# Nanobody substitutions against azobenzene reductase

The target is azobenzene reductase from Bacillales.

Target sequence: MKVMVVAGSAREKSNTRGLAQTIKNHLEQLGVDVLFFDAGIHELPIYKGGTEAEHPNVMQLTRYAEEADAFFVCTPEYHSGMSGALKNAFDFLNGDYFRGKPAMIAAVGGGGKGGINALNDLRTVLRALYAFVLPEQYITDAVCYNDRCELVHEDSRTKLNDMAQQLVRVTEALGK

Starting nanobody, numbered sequentially along the chain: EVQLVESGGGLVQAGGSLRLSCVASGIDFDDDGLAWYRQPPGNERDWVATIIGDRIGYADSVKGRFTVSRDNAKNTLYLQMNSLEPEDTATYYCWDQNYEIWGQGTLVTVSS

Backbone model:
Amino acid sequence: MKVMVVAGSAREKSNTRGLAQTIKNHLEQLGVDVLFFDAGIHELPIYKGGTEAEHPNVMQLTRYAEEADAFFVCTPEYHSGMSGALKNAFDFLNGDYFRGKPAMIAAVGGGGKGGINALNDLRTVLRALYAFVLPEQYITDAVCYNDRCELVHEDSRTKLNDMAQQLVRVTEALGK
Amino acid sequence: EVQLVESGGGLVQAGGSLRLSCVASGIDFDDDGLAWYRQPPGNERDWVATIIGDRIGYADSVKGRFTVSRDNAKNTLYLQMNSLEPEDTATYYCWDQNYEIWGQGTLVTVSS
């Protein structure tokens, strides 16, 4: 089983990367082969519908999306939406990569229950790409992370582990 | 107004069967990803089954006993539950992924 985990922030120092890394570690503990895509490391050109699609990082993005059996997508909340880097990544993809595949989503909010608008935006985009986005979702706040952007909040780690297990169960059950 | 309405719950003895229905109004199911979840008393909502196009998946605890199906002409999702056990006692919910809505639930009680 292969799960694509997406760290949807282009920032060099990012709690979103820490969120995605926690999910990656949980999935690996379940024996999953994780295809880890980091928007801050695998910089993408801006989508224009042209030859920029041949960029090595775009080809890696599309290869990971094609090979994945399921997705776990992480985003910060920027201006009540997903990051621009994450949206640009999806502009290179189409429904053939996602159709019939389960997905889970999580966000890093700014506190005070921020992050829900980014998740609503992300669900809209993933549904337009024909992913089956499970109803389970989670929002972390900045206080959940240490100074190295590692997720240290125990309840959040437990909830994300439960979500990782559920994604694997649904993905296996949908297998033919 | 967009709604999902579950029905067909009730009290049944262990080993019995029930058929749950989930009827949509104000939307069409079409090819939407649909799911059944259940909430046992005092517990969190737990995944039961998913149908996406022609693909169907079941939780291990119900596989072989429960069958999900859909009738798009009637805009209805079904859950046929056979060989019911007391552990199947829960409020059963349907969920439409496209509209992100839950039904209000139907209670199933399985007695010994």
């Amino acid at each position: 089983m292969k799960v694509m985990v997406v760290a949807g922030s282009a920032r060099e120092k990012s709690n979103t990367r820490g969120l995605a890394q926690t999910i990656k570690n949980h999935l690996e503990q379940l024996g999953v082969d994780v295809l880890f895509f980091d928007a801050g490391i695998h910089e993408l050109p801006i989508y224009k519908g042209g030859t920029e699609a041949e960029h090595p990082n775009v080809m890696q993005l599309t290869r990971y999306a094609e090979e994945a059996d399921a997705f776990f997508v992480c985003t910060p909340e920027y201006h009540s939406g997903m990051s621009g880097a994450l949206k640009n990544a999806f502009d290179f993809l189409n429904g053939d990569y996602f159709r019939g595949k389960p997905a889970m989503i999580a966000a890093v909010g700014g506190g005070g229950k921020g992050g829900i608008n980014a998740l609503n935006d992300l669900r809209t985009v993933l549904r337009a790409l024909y992913a089956f986005v499970l109803p389970e979702q989670y929002i972390t706040d900045a206080v959940c992370y240490n100074d190295r952007c590692e997720l240290v909040h125990e309840d959040s780690r437990t909830k994300l582990n439960d979500m990782a297990q559920q994604l694997v169960r649904v993905t296996e059950a949908l297998g033919k | 107004e967009v709604q999902l309405v579950e029905s067909g719950g009730g009290l049944v003895q262990a080993g019995g069967s029930l058929r749950l229905s989930c009827v949509a109004s104000g939307i069409d199911f079409d090819d939407d990803g649909l799911a059944w979840y259940r909430q046992p008393p005092g517990n969190e909502r737990d995944w039961v089954a998913t149908i996406i196009g022609d693909r169907i998946g079941y939780a291990d605890s119900v596989k072989g006993r429960f069958t999900v199906s859909r009738d798009n002409a009637k805009n209805t999702l079904y859950l046929q539950m056979n060989s019911l056990e007391p552990e199947d006692t829960a409020t059963y919910y349907c969920w439409d992924q496209n509209y992100e809505i839950w039904g209000q639930g139907t209670l199933v009680t399985v007695s010994s």

All structures and binding effects described here are computed predictions that await experimental testing.

## Step 1: I52R

The substitution I52R changes a CDR2 isoleucine that rests against target G100, F132 and L174. Predicted affinity falls sharply, and the variant cannot be placed reliably on the target. A long, charged side chain probably suits this largely nonpolar patch poorly. The starting design remains the parent, the design on which the next step builds.

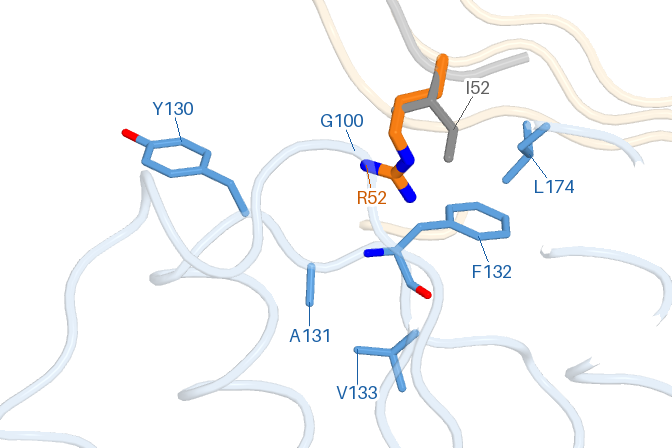
I52R overlaid on the parent pose near target G100, Y130, A131, F132, V133 and L174, with the old side chain gray, the new one orange and target residues blue. The close-ups each come from a single predicted structure, whose polar contacts are dashed; the text follows the consensus of the predictions, so the two can differ.

## Step 2: G57V

G57V adds a branched side chain to CDR2 where glycine only grazes target A173 and L174. The result is a large predicted loss, and the parent is kept. No dependable binding geometry emerges. There may be too little room beside the target helix, or the binder may need a backbone shape that glycine adopts easily.

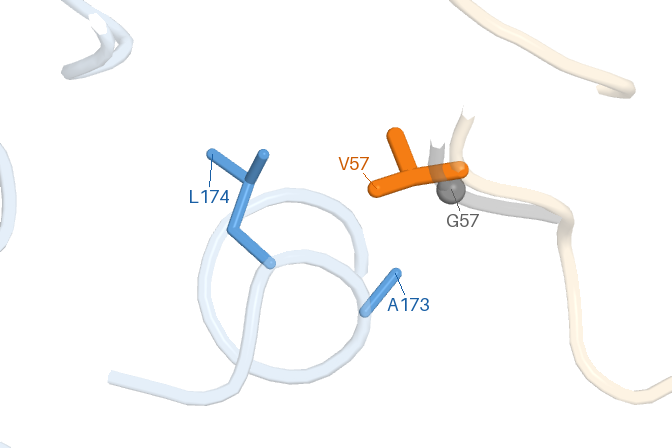
G57V beside target A173 and L174.

## Step 3: N98D

In CDR3, N98D replaces an asparagine that forms a backbone hydrogen bond with target R127. Predicted affinity is essentially unchanged, and the substitution is not adopted. Aspartate keeps the same bond, which needs no particular side chain, and its negative charge appears to add little despite the nearby arginine.

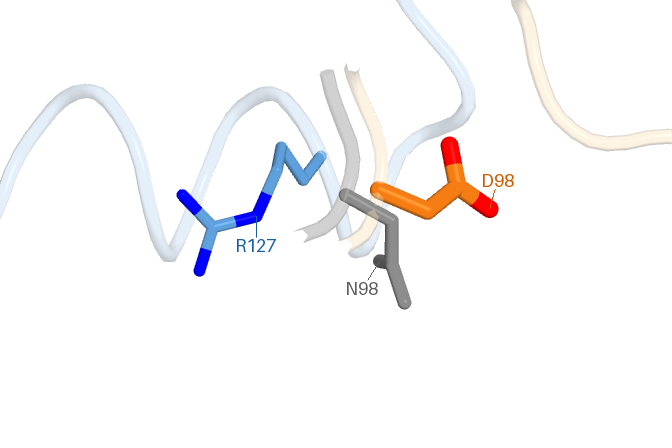
N98D beside target R127.

## Step 4: W95Y and E100Y

Two CDR3 residues become tyrosine: W95, which lies against target F132 and P135, and E100, which contacts target R123 and forms a salt bridge with R127. Predicted affinity falls, so the parent stands. The variant's placement is uncertain. A smaller ring at 95 and the missing charge at 100 could each contribute.

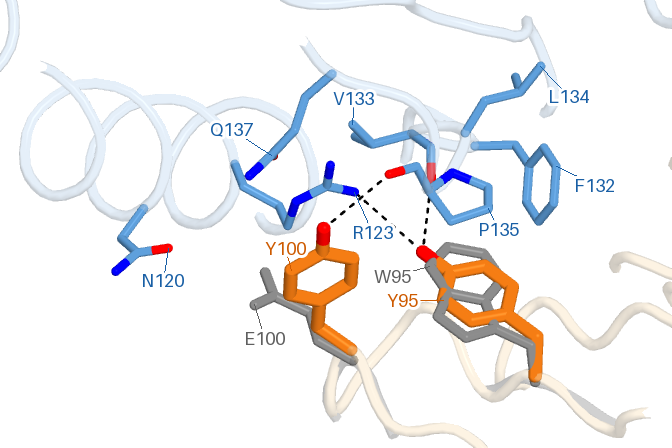
W95Y and E100Y with target N120, R123, F132, V133, L134, P135 and Q137.

## Step 5: I52L and N98E

I52L reshapes the side chain touching target G100, F132 and L174, while N98E changes the residue whose backbone bonds to target R127. Predicted affinity rises, and this variant becomes the parent.

Binder L52 still meets target G100 and F132 but no longer L174, and E98 retains the backbone bond. The contacts alone do not explain the gain. Leucine may fit more comfortably, or glutamate may better complement the target's nearby arginines, but the two effects are not separated.

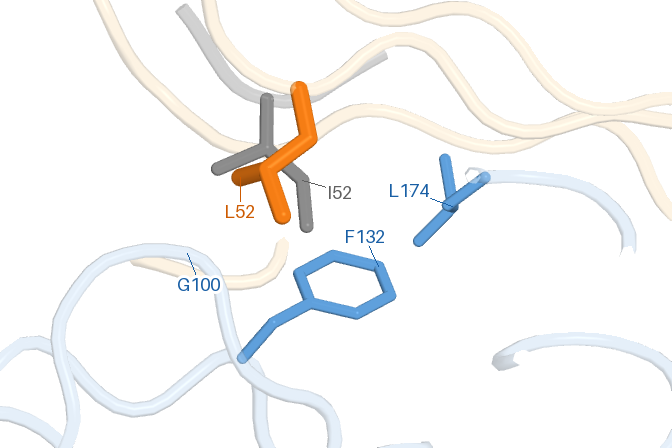
I52L with target G100, F132 and L174.

## Step 6: R55N and Y58M

R55N and Y58M both alter CDR2. In the parent, R55 hydrogen-bonds to the backbone of target G100 and G175 and leans on L174, while Y58 brushes target A173. The pair brings a predicted loss and is dropped.

Binder N55 makes only faint contact with target G100 and L174, and M58 remains marginal. Asparagine is probably too short to reach the backbone groups that arginine engages, although Y58M may also contribute.

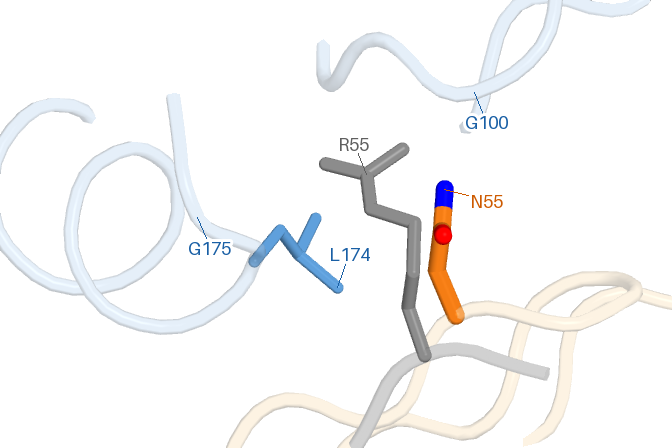
R55N with target G100, L174 and G175.

## Step 7: L52V and G57F

L52V shortens the side chain against target G100 and F132, and G57F puts a ring where glycine skims target A173 and L174. Predicted affinity falls steeply, leaving the parent in place. No reliable complex is obtained. Bulk at 57 is a plausible cause given step 2, but valine may also leave the space at 52 underfilled.

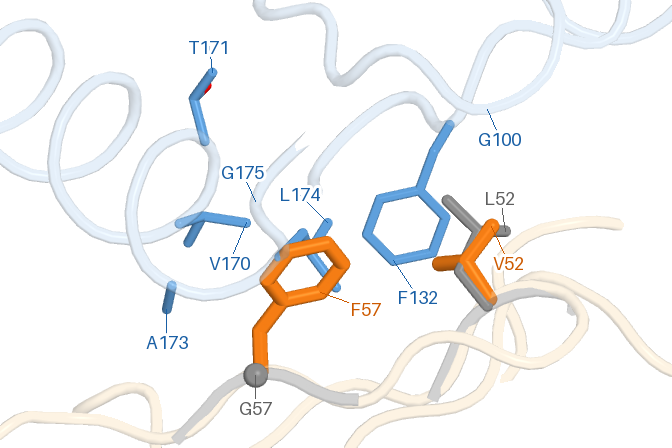
L52V and G57F overlaid on the parent pose, with target G100, F132, V170, T171, A173, L174 and G175.

## Step 8: G57L

G57L alone replaces the glycine next to target A173 and L174. A large predicted loss follows, and glycine is retained. The binding geometry is again unresolved. Valine, phenylalanine and leucine all accompany similar losses, suggesting that space or backbone shape matters more here than added hydrophobic surface.

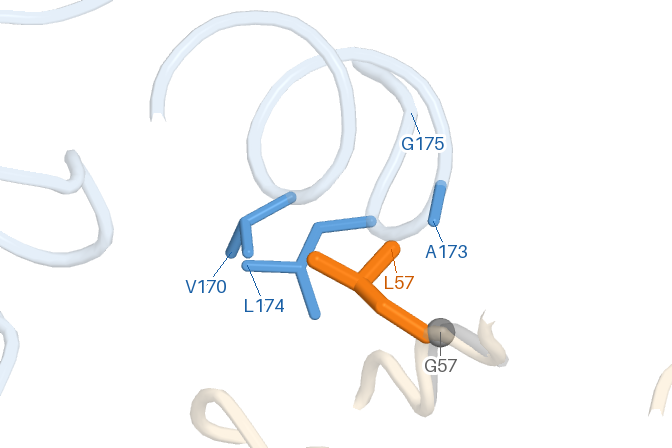
G57L overlaid on the parent pose, with target V170, A173, L174 and G175.

## Step 9: R55K and Y58H

R55K exchanges the arginine bonded to the backbone of target G100 and G175, and Y58H changes the ring that lightly touches target A173. Predicted affinity holds about level, and neither substitution is carried forward.

Binder K55 keeps the bond to target G100 and the contact with L174 but loses the bond to G175. Binder H58 stays peripheral, and binder D46 gains a hydrogen bond to target Q166. Taken with step 6, this suggests that a long, positively charged hydrogen-bond donor suits position 55.

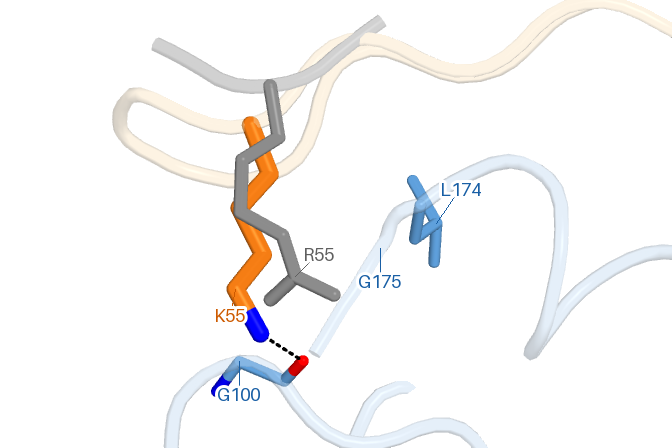
R55K with target G100, L174 and G175.

## Step 10: I56T and E100D

I56T changes a CDR2 residue at the fringe of target A173 and L174. E100D shortens the CDR3 acid that touches target R123 and pairs with R127. Together they give a predicted gain and form the new parent.

Binder T56 remains at the fringe, while D100 lies against target R123 and forms its salt bridge there. The shorter acid may make a better-aligned ion pair, or threonine may suit a little-buried position. Neither can be credited alone.

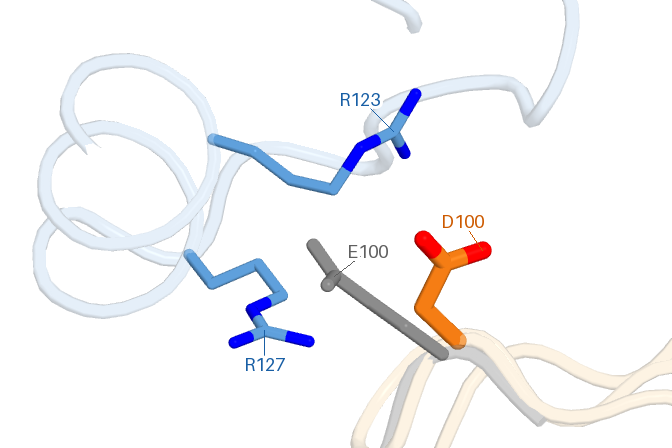
E100D with target R123 and R127.

## Step 11: L52W and W95V

L52W enlarges the residue against target G100 and F132, while W95V shrinks the one covering target F132, L134 and P135. Predicted affinity falls, and the parent is unchanged.

The nanobody is modelled in a different pose, with W52 against target M59, Q60 and R63 and with V95 making no consistent contact. Crowding at 52, loss of the broad ring at 95, or both may disfavor the original site.

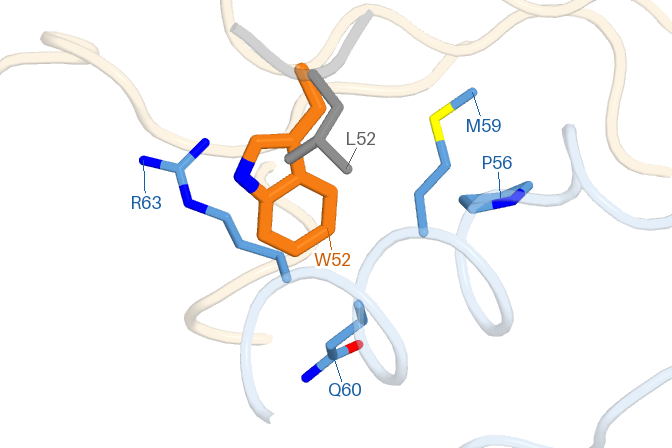
L52W with the parent overlaid on the variant's pose, showing target P56, M59, Q60 and R63.

## Step 12: Q97I and E98D

Q97I replaces a CDR3 glutamine that contacts target R127 and F132 and hydrogen-bonds to the backbone of A131. E98D shortens its neighbor, whose backbone bonds to target R127. The predicted loss is large, and both are discarded.

The variant has no trustworthy placement. Aspartate at 98 is tolerated in step 3, so suspicion falls on isoleucine, whose side chain cannot form hydrogen bonds. That step uses a different parent, however, and E98D may share responsibility.

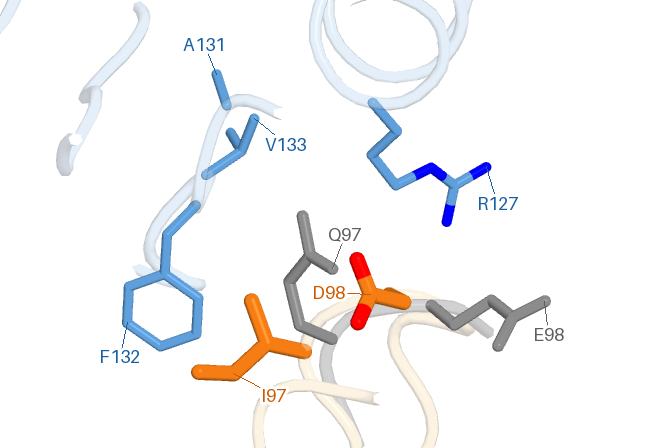
Q97I and E98D overlaid on the parent pose, with target R127, A131, F132 and V133.

## Step 13: G33K and Y58S

G33K adds a long, charged side chain where CDR1 just reaches target F132, and Y58S removes the ring near target A173. Predicted affinity falls far below that of the parent, which is kept. No convincing pose is found. Lysine may crowd the nonpolar contacts around target F132, though an effect of serine cannot be excluded.

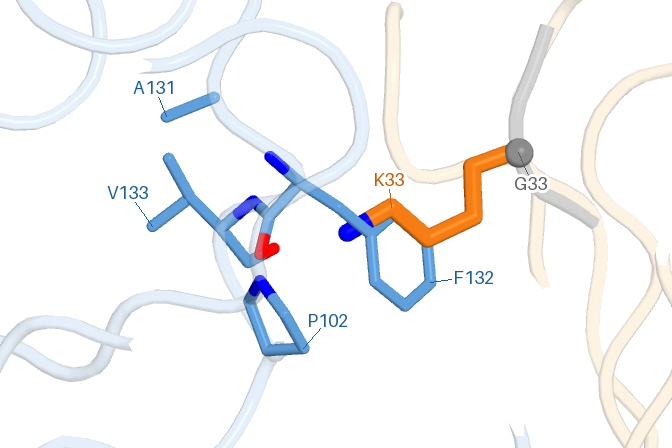
G33K overlaid on the parent pose, with target P102, A131, F132 and V133.

## Step 14: D30G

D30G removes a CDR1 acid that has no persistent contact with the target. There is no appreciable predicted gain or loss, and the parent keeps D30. Glycine makes no lasting contact either, consistent with a position outside the interface.

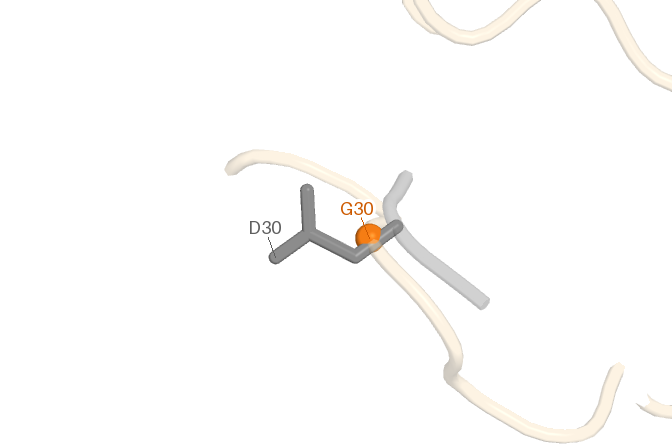
D30G, with no target residue close enough to be drawn.

## Step 15: D28T

D28T replaces another CDR1 aspartate that lacks a regular target partner. Predicted affinity stays about the same, and the substitution is not retained. Threonine is likewise unengaged, so the charge here seems to matter little.

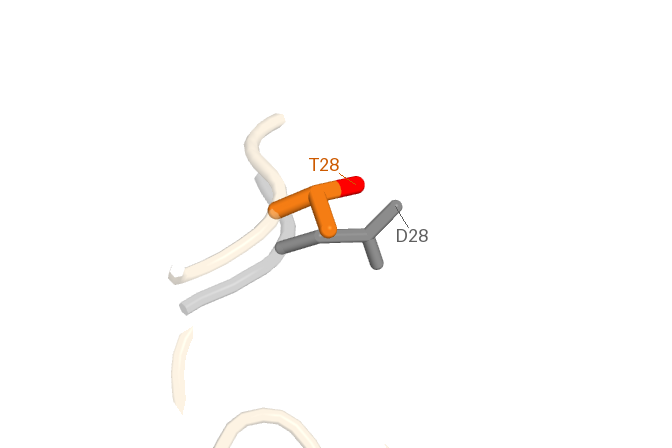
D28T, with no target residue within drawing range.

## Step 16: L34M

L34M exchanges a CDR1 leucine with no sustained target contact for a more flexible, unbranched residue. Predicted affinity rises, and M34 joins the parent.

Methionine makes only glancing contact with target F132, which hardly explains the gain. It may adjust the nanobody's internal packing and thereby the position of nearby interface residues.

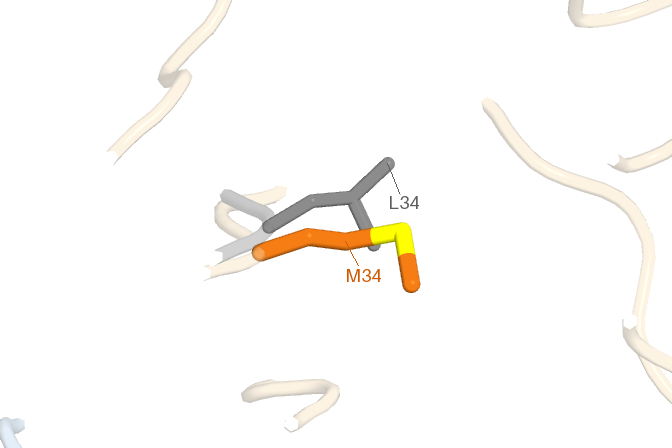
L34M, with no target residue near enough to be shown.

## Step 17: W95I and D100W

W95I removes the ring lying across target F132, L134 and P135, and D100W replaces the acid paired with target R123. This produces a large predicted loss, so the parent stands. The complex cannot be modelled with confidence. As in step 4, a broad nonpolar contact and a salt bridge are probably disrupted together, and their shares are unknown.

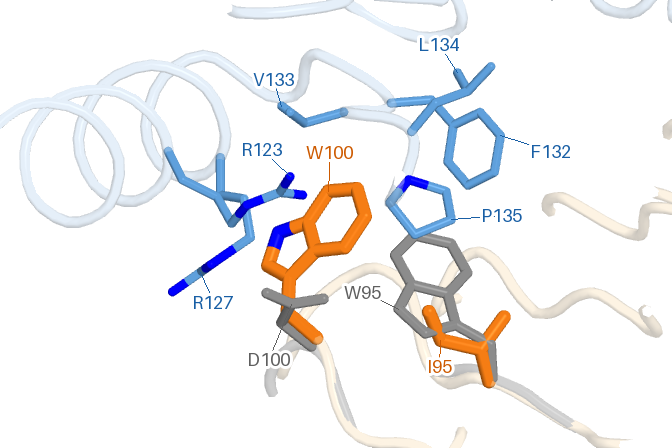
D100W and W95I overlaid on the parent pose, with target R123, R127, F132, V133, L134 and P135.

## Step 18: L52Y

L52Y places a hydroxyl-bearing ring where leucine meets target G100 and F132. Predicted affinity falls sharply, and leucine stays.

Tyrosine preserves both contacts and adds hydrogen bonds to the backbone of target G100 and Y130, so the contacts do not account for the loss. The cost of fitting a larger ring or burying its hydroxyl may outweigh the new bonds.

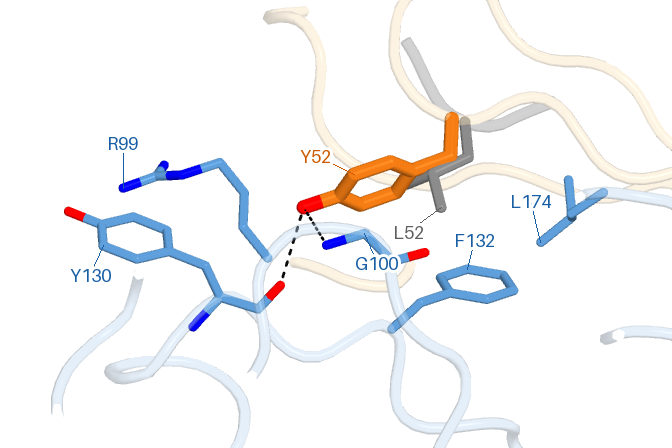
L52Y with target R99, G100, Y130, F132 and L174.

## Final design and target preferences

The best design carries L34M, I52L, I56T, N98E and E100D. It shows a large predicted gain over the start, and its interface is modelled with moderate confidence.

Final sequence: EVQLVESGGGLVQAGGSLRLSCVASGIDFDDDGMAWYRQPPGNERDWVATILGDRTGYADSVKGRFTVSRDNAKNTLYLQMNSLEPEDTATYYCWDQEYDIWGQGTLVTVSS

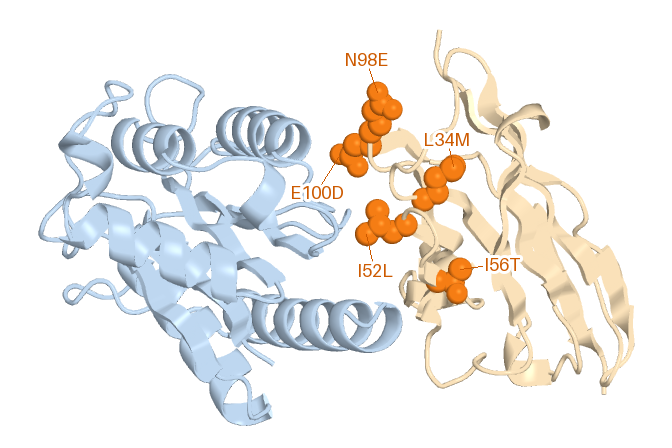
The final complex, with the target pale blue, the binder pale orange and side chains that differ from the start as orange spheres.

The predictions favor a binder that covers the nonpolar surface around target F132, L134 and P135. Tryptophan appears to suit binder position 95, although it is only replaced alongside other substitutions. Position 52 favors a medium-sized aliphatic residue such as leucine, and methionine is preferred to leucine at 34. Several unvaried binder residues complete the surface: T50 meets target F132 and L174, Y37 and W102 meet target P135, and W47 lies along the target helix from Q166 to A173. Binder Y37 also hydrogen-bonds to target E136.

Around this surface, the predictions favor a long, positive donor at binder position 55 to reach the target backbone, and glutamine at 97 to bond with target A131. The best design also places the acids E98 and D100 near target R127 and R123, and threonine at 56. These preferences rest mostly on paired substitutions.

Predicted losses argue against bulky replacements for binder G57 and against arginine or aromatic rings at 52. With less certainty, they also argue against lysine at 33, a short side chain at 55, a smaller one at 95, a nonpolar one at 97 and removal of the acid at 100.